Researcher: The binder covers a strongly acidic surface of loops, helices and strands on a DUF6892 domain-containing protein from Micromonosporaceae.

Target: MTIVFADRGLHLGVLNALLDNDVVTEEDLTAIIESTGPDGPDDGYPGPGPRLAASLDLLHAVPVPSAAAAGITELDFDGGNDIYMLVEQALDIDTGGESDDYNVSSLEGIQALSGLESLDLDGHGYHPAPLDLTPLTGHPNLSKLFLTGDCTGAEALESLPALRDLDVSLAQLDDPDVLDRLEARGVKVHR

Starting minibinder: GRLLGHMPFGGFPFREINRIVRSLGLDPRELYISLWPAKREYKKLKKKAPPEEVKRFVRESFEEIIKEVSNPIVREVLEEVRDRILESI

Predicted structure:
Amino acid sequence: MTIVFADRGLHLGVLNALLDNDVVTEEDLTAIIESTGPDGPDDGYPGPGPRLAASLDLLHAVPVPSAAAAGITELDFDGGNDIYMLVEQALDIDTGGESDDYNVSSLEGIQALSGLESLDLDGHGYHPAPLDLTPLTGHPNLSKLFLTGDCTGAEALESLPALRDLDVSLAQLDDPDVLDRLEARGVKVHR
Amino acid sequence: GRLLGHMPFGGFPFREINRIVRSLGLDPRELYISLWPAKREYKKLKKKAPPEEVKRFVRESFEEIIKEVSNPIVREVLEEVRDRILESI
Repeated sequence: MTIVFADRGLHLGVLNALLDNDVVTEEDLTAIIESTGPDGPDDGYPGPGPRLAASLDLLHAVPVPSAAAAGITELDFDGGNDIYMLVEQALDIDTGGESDDYNVSSLEGIQALSGLESLDLDGHGYHPAPLDLTPLTGHPNLSKLFLTGDCTGAEALESLPALRDLDVSLAQLDDPDVLDRLEARGVKVHR
Repeated sequence: GRLLGHMPFGGFPFREINRIVRSLGLDPRELYISLWPAKREYKKLKKKAPPEEVKRFVRESFEEIIKEVSNPIVREVLEEVRDRILESI
């Protein structure tokens, strides 16, 4: 069984975790990125351009094996992650891993990461529109969570049985009263 | 004090370093070219090596990176990153 996450940014983060876990190789992903070639849709530039988007769409189409997804325990979106650097090296572009094209805008499908213990949404987990937390609902193993930006569906946090550490110091929740209830339950909350 | 807001769980805060370097009117490109290989090796060693070997790698890598940096604020940021990574190991 394989998975394609609805959100491209989330899918890139998952591919990066597969690189970290030696499930996929840099060579495999570089070959996909380079298939857009110098003759790809982007002749131009001053910015990342259509070639960047085309390469990310090809990576988005790379199916993730369900067993590999279930084996991911940590997920982060720092701009220095290999997935972004491989893209930038292959396309000869230089945003320093900071292009907004990498951003996560939805957590849909995150339950497929059933072994996930640590989710850090700094970096490309930052989102200009509010991020809906409801896909996290009932996640069995998520214990350490860093949120950033405006978040909706904050009640999902109460449904996380394994949650131990929550950092919302850079986030704004639609229902911040949930934080007091989490602390009463023994969750360490940074706000 | 602390120059970084959030230290990513993975331990290399490229976005924050880049932001600080740019705010000083500097180009971060030479710096993250050095940081990226260090992050890759750190992540490999963290999985497979004893903690003391990982710590030695972090100290040595940052020493090499820092000595090529002339701006004192950028040095302080890198020293803070190094120290926070070492604390996490």

Modeller: All structures and outcomes here are computed, not measured, so real binding may differ.

Researcher: The first step is F9A/G10T/Y32M. In the binder's loop, Phe9 rests against target Leu119, Asp120, Lys144 and Phe146, and Gly10 grazes Asp76. Tyr32, in binder helix 2, hydrogen-bonds to Asp94. What happens?

Modeller: It probably hurts, so the start remains the running best. Ala9 and Thr10 only brush the target, and Met32 has no lasting contact. Losing two aromatic rings may matter, but the effects cannot be separated.

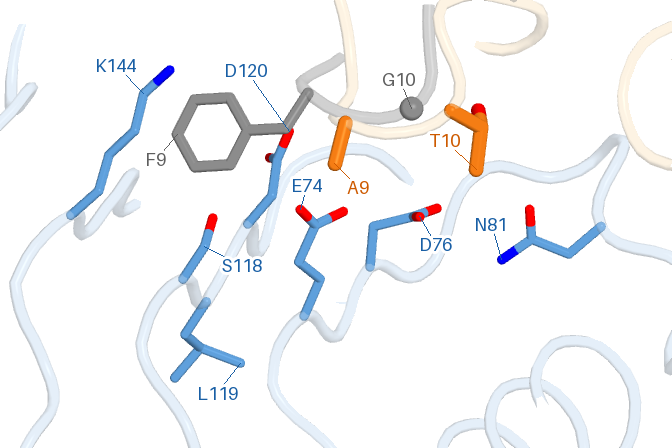
F9A/G10T near target Glu74, Asp76 and Asp120, with old side chains gray, new ones orange and target residues blue. Throughout, dashed lines are the polar contacts of just the one model drawn; the text goes by what most predictions agree on, which may be fewer bonds.

Researcher: What about R40M? Arg40, in helix 2, forms a salt bridge with target Glu26 and leans on Asp82.

Modeller: It is predicted to be very harmful and is dropped. The binder has no reliable placement, perhaps because neutral methionine cannot pair with Glu26.

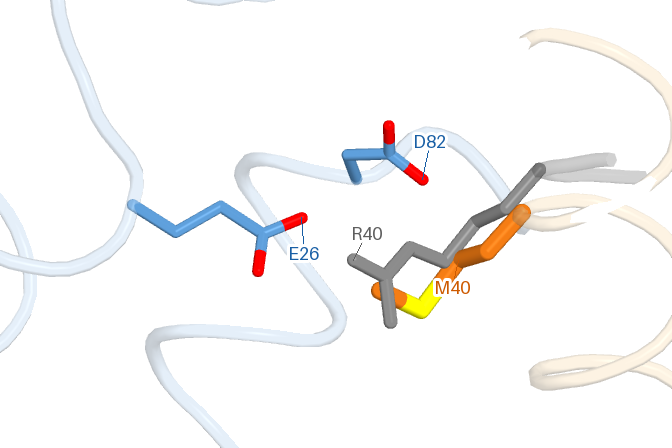
R40M beside target Glu26 and Asp82.

Researcher: And M7L/F14G? Loop residue Met7 skims target Asp120. Phe14, in helix 1, lies against Gly80 and makes a backbone hydrogen bond to Asp78.

Modeller: The pair badly underperforms in silico, leaving the binding position uncertain. Glycine removes the ring and may loosen the helix, though Leu7 could contribute.

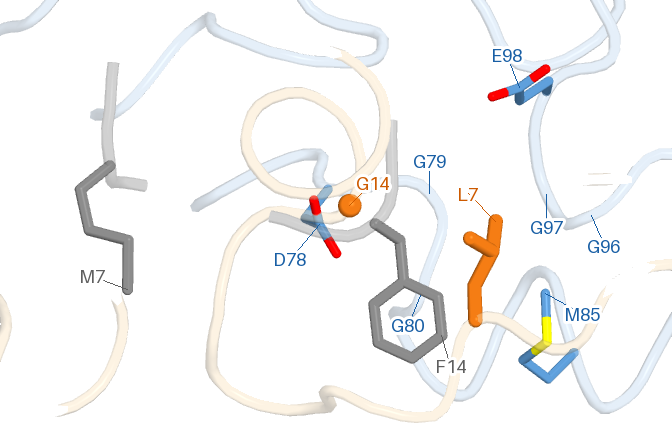
M7L/F14G laid onto the earlier design's pose, with target Asp78, Gly79 and Gly80.

Researcher: How does F14I fare, replacing only that ring over target Gly80?

Modeller: It is expected to hurt greatly, and no dependable arrangement emerges. Hydrophobicity alone seems insufficient: a flat ring may fit against glycine's exposed backbone better than branched isoleucine does.

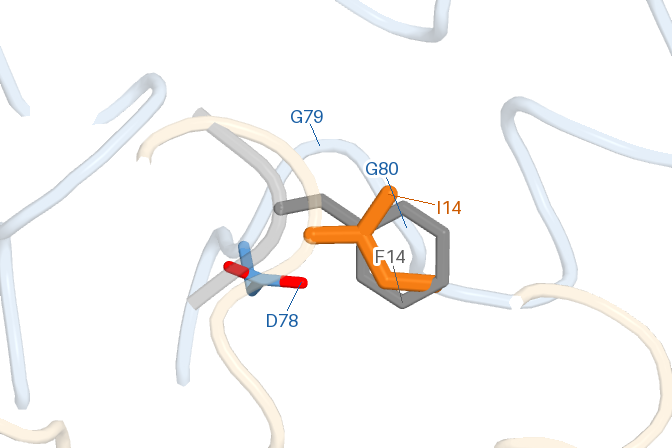
F14I beside target Asp78, Gly79 and Gly80.

Researcher: R29Q/R40E changes two helix 2 arginines, paired with target Asp94 and Glu26 respectively. What follows?

Modeller: The modelled interface deteriorates sharply, with no trustworthy pose. Both positive charges disappear, and Glu40 plausibly repels the nearby acids.

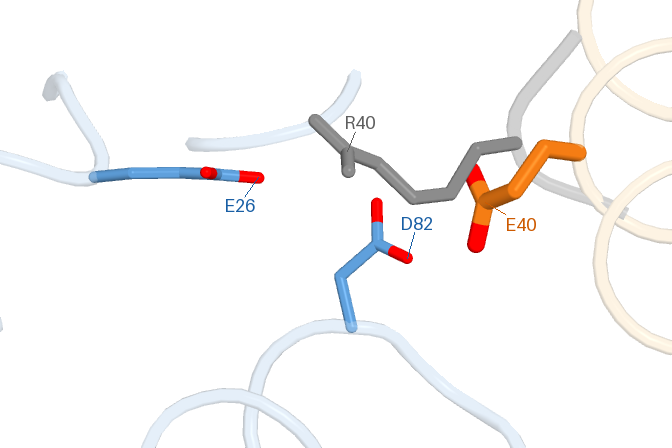
R40E beside target Glu26 and Asp82.

Researcher: And H6Y/R40K? Loop residue His6 hydrogen-bonds to target Asp120 and touches Asp122 and Phe146, while Arg40 pairs with Glu26.

Modeller: This is predicted to be very harmful, so the start still stands. The binder cannot be placed with confidence. Tyrosine may be too bulky, or lysine may lack arginine's reach and bonding geometry.

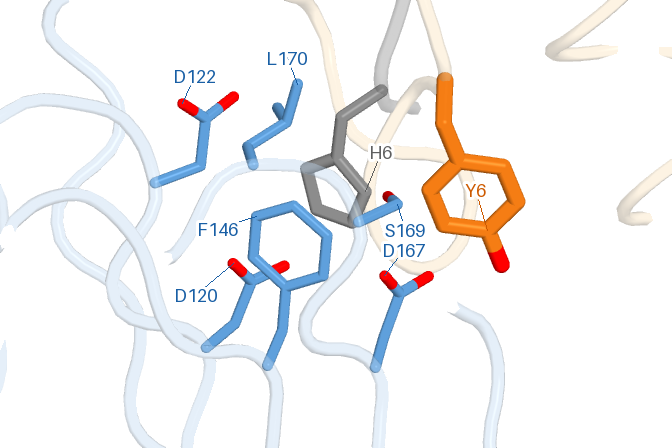
H6Y near target Asp120, Asp122 and Phe146.

Researcher: What about F9A/R29H/V54I? Phe9 covers the target patch around Leu119, Arg29 pairs with Asp94, and Val54, in helix 3, has no regular target partner.

Modeller: It outperforms the start in silico and becomes the running best. Ala9 touches target Glu74, His29 hydrogen-bonds to Asp94, and Ile54 stays out of contact. Binder Pro8 and Arg15 settle against Asp78, although Lys39 loses its salt bridge there. The loop may be reseating, but no single replacement can take the credit.

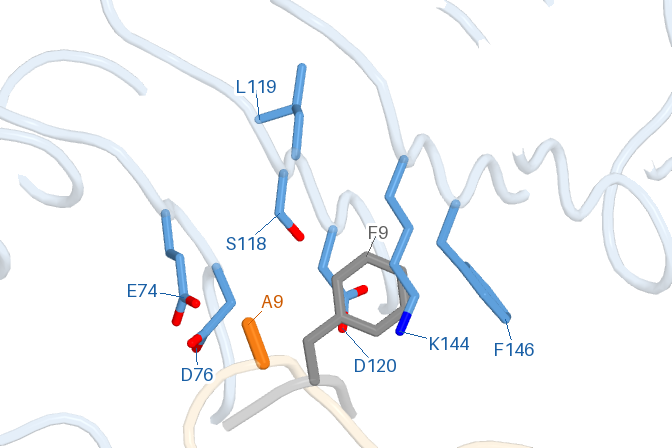
F9A near target Glu74, Leu119 and Asp120.

Researcher: On that design, what does G10T do? Gly10 only grazes target Asp76.

Modeller: It is expected to hurt badly and is discarded. Thr10 also just grazes Asp76, while binder Arg15 loses its contacts with Phe77 and Asp78. Threonine's more restricted backbone may disturb the loop in this setting.

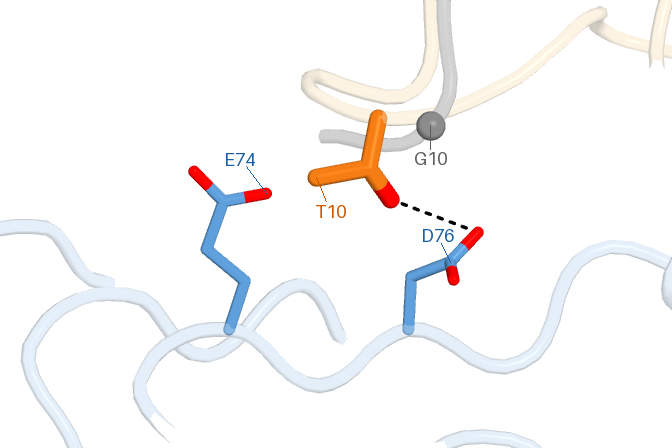
G10T beside target Glu74 and Asp76.

Researcher: And G10T/Y32M? Gly10 still skims target Asp76, while Tyr32 now hydrogen-bonds to the Gly79 backbone and rests on Met85 and Gly96.

Modeller: The modelled interface deteriorates severely, so neither is kept. Both new side chains make only faint contact. Binder Trp36 and Lys39 gain polar contacts, but Pro8 and Arg15 lose their packing against Asp78, again suggesting a disturbed loop.

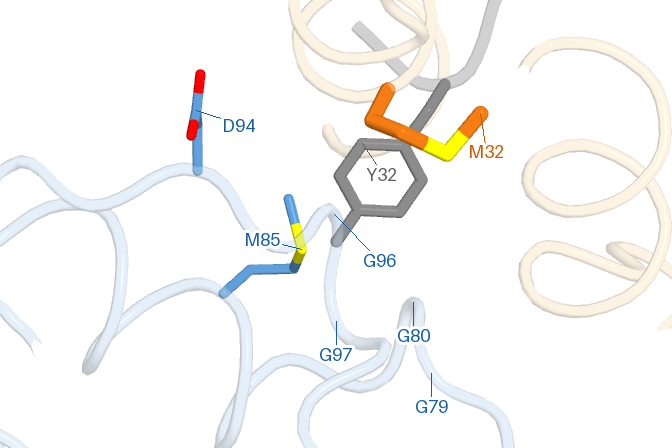
Y32M near target Gly79, Met85 and Gly96.

Researcher: Y32M/K39Q replaces that same tyrosine along with Lys39, a helix 2 residue hydrogen-bonded to target Asn81 and the Gly80 backbone. How does it fare?

Modeller: It is predicted to be helpful, and both carry forward. Met32 lies against Met85 and Gly96, Gln39 keeps the Gly80 bond, and binder Trp36 gains a hydrogen bond and packing with Asp82. Some contacts go, including binder Arg19's salt bridge to Asp122. Helix 2 may sit better overall, though neither replacement is isolated.

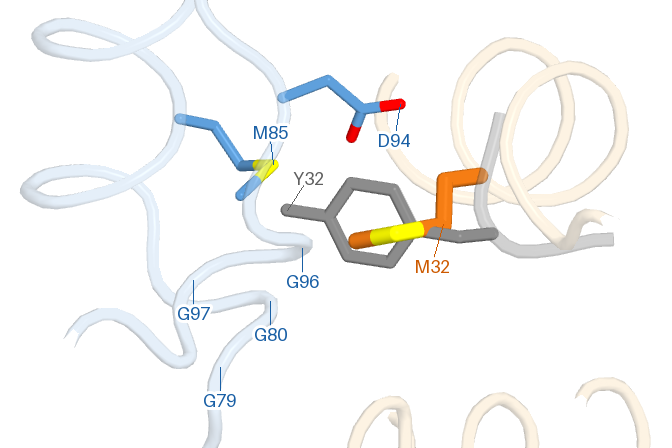
Y32M with target Gly79, Gly80, Met85 and Gly96.

Researcher: What about G10T here, where Gly10 makes a backbone hydrogen bond to target Asp76?

Modeller: The modelled interface improves, giving a new running best. Thr10 keeps that bond, adds a side-chain hydrogen bond to Asp76 and nestles against Glu74. Binder Ala9 also gains a backbone bond to Asp76. Presumably the loop now sits where threonine's hydroxyl can reach the acid, which would explain why a previously harmful replacement helps.

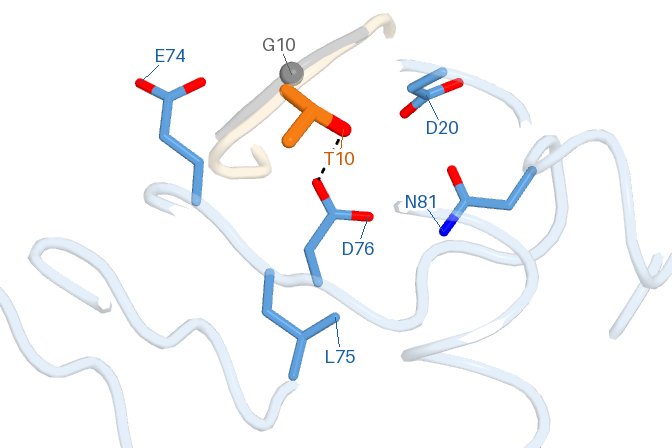
G10T near target Glu74, Leu75 and Asp76.

Researcher: And K47H? Lys47, in helix 2, bonds to the backbone of target Asp20 and forms a salt bridge with Asp22.

Modeller: It underperforms heavily in silico, so lysine stays. His47 keeps the backbone bond and adds one to Asn21, but the salt bridge is gone. Mostly neutral histidine probably cannot supply the charge this spot favors.

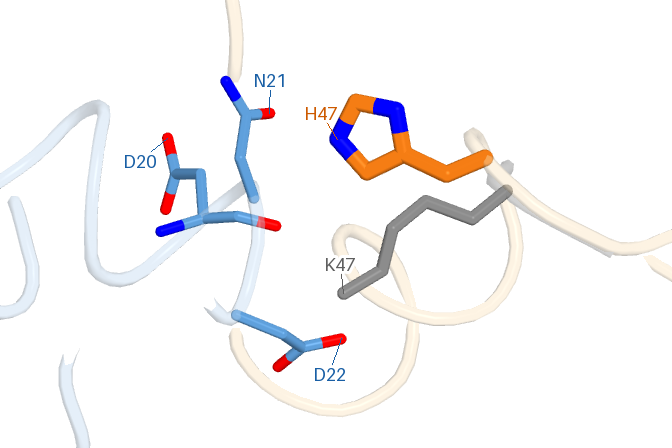
K47H beside target Asp20, Asn21 and Asp22.

Researcher: What does A9N do? Ala9 touches target Asp76 and makes backbone hydrogen bonds to it and Asp120.

Modeller: It is predicted to be very harmful and is dropped. Asn9 bonds instead to Ser118 and the Leu75 backbone. Those new partners may draw the loop away from the two aspartates.

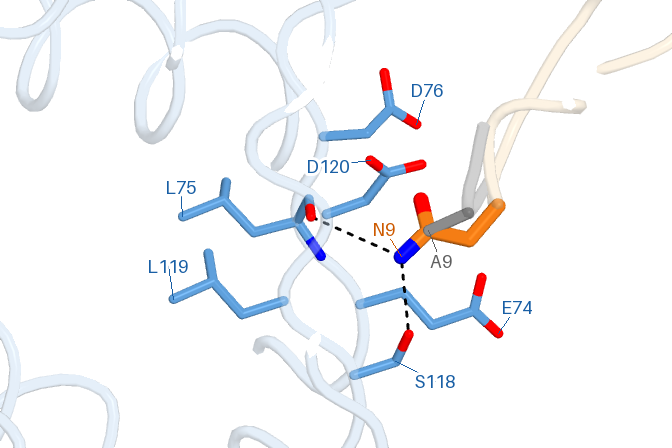
A9N near target Leu75, Asp76, Ser118 and Asp120.

Researcher: And N18Q/R22F/R40M? In helix 1, Asn18 brushes target Gly96 and Glu98, and Arg22 pairs with Glu98. Arg40 still pairs with Glu26.

Modeller: This step is expected to hurt greatly and is not kept. Gln18 hydrogen-bonds to Gly96 and Glu98, but Phe22 finds no stable partner, Met40 hardly reaches the target, and binder Ala9 and Met32 lose contacts. Losing two salt bridges likely outweighs the gain.

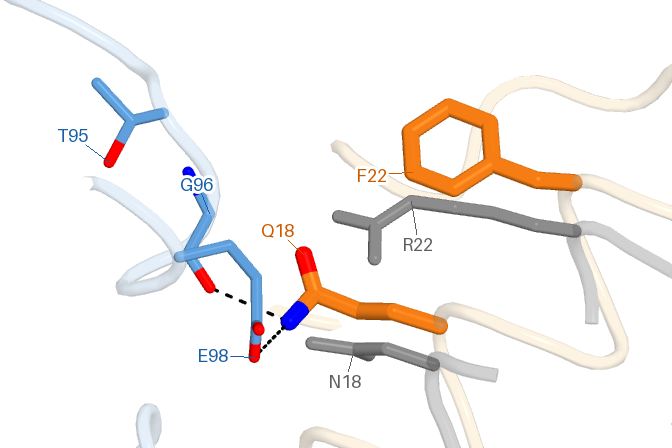
N18Q/R22F near target Thr95, Gly96 and Glu98.

Researcher: What about H29N? His29 hydrogen-bonds to target Asp94.

Modeller: The modelled interface deteriorates sharply. Asn29 scarcely meets Asp94, perhaps being too short for a contact that arginine and histidine both make.

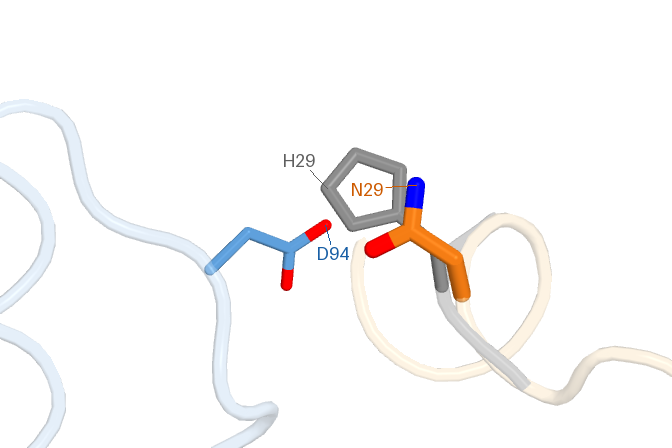
H29N beside target Asp94.

Researcher: Which design is best overall?

Modeller: The one carrying F9A/G10T/R29H/Y32M/K39Q/V54I. It far outperforms the start in silico, with a confidently predicted interface.

Final sequence: GRLLGHMPATGFPFREINRIVRSLGLDPHELMISLWPAQREYKKLKKKAPPEEIKRFVRESFEEIIKEVSNPIVREVLEEVRDRILESI

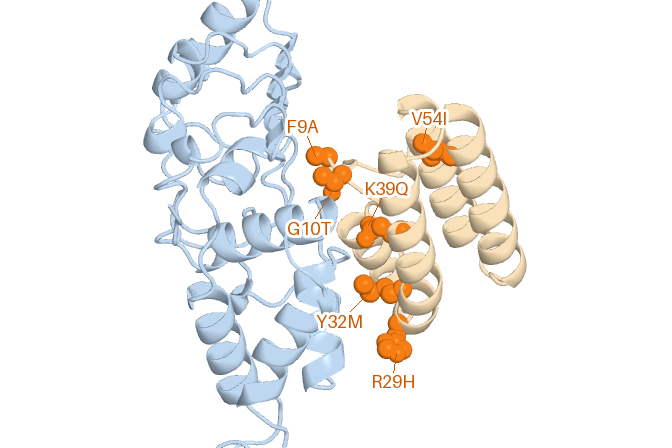
The final complex, with the target pale blue, the binder pale orange and side chains differing from the start as orange spheres.

Researcher: What does this target want from a binder?

Modeller: The predictions favor positive side chains facing its acids: binder Arg40 with target Glu26, and Lys47 with Asp22. Arg15, Arg22 and Lys43 pair with Asp122, Glu98 and Asp20, though none is tested alone. Binder His6 and His29 supply hydrogen bonds to Asp120 and Asp94. Packing comes from Phe14's ring over target Gly80, and from Met32 and Trp36 against Met85.

In the loop, they favor small Ala9 and hydroxyl-bearing Thr10 against Asp76, although threonine helps only once Met32 and Gln39 are both present. They disfavor removing the charge at binder position 40 or 47, losing the ring at 14, and placing asparagine at 9 or 29.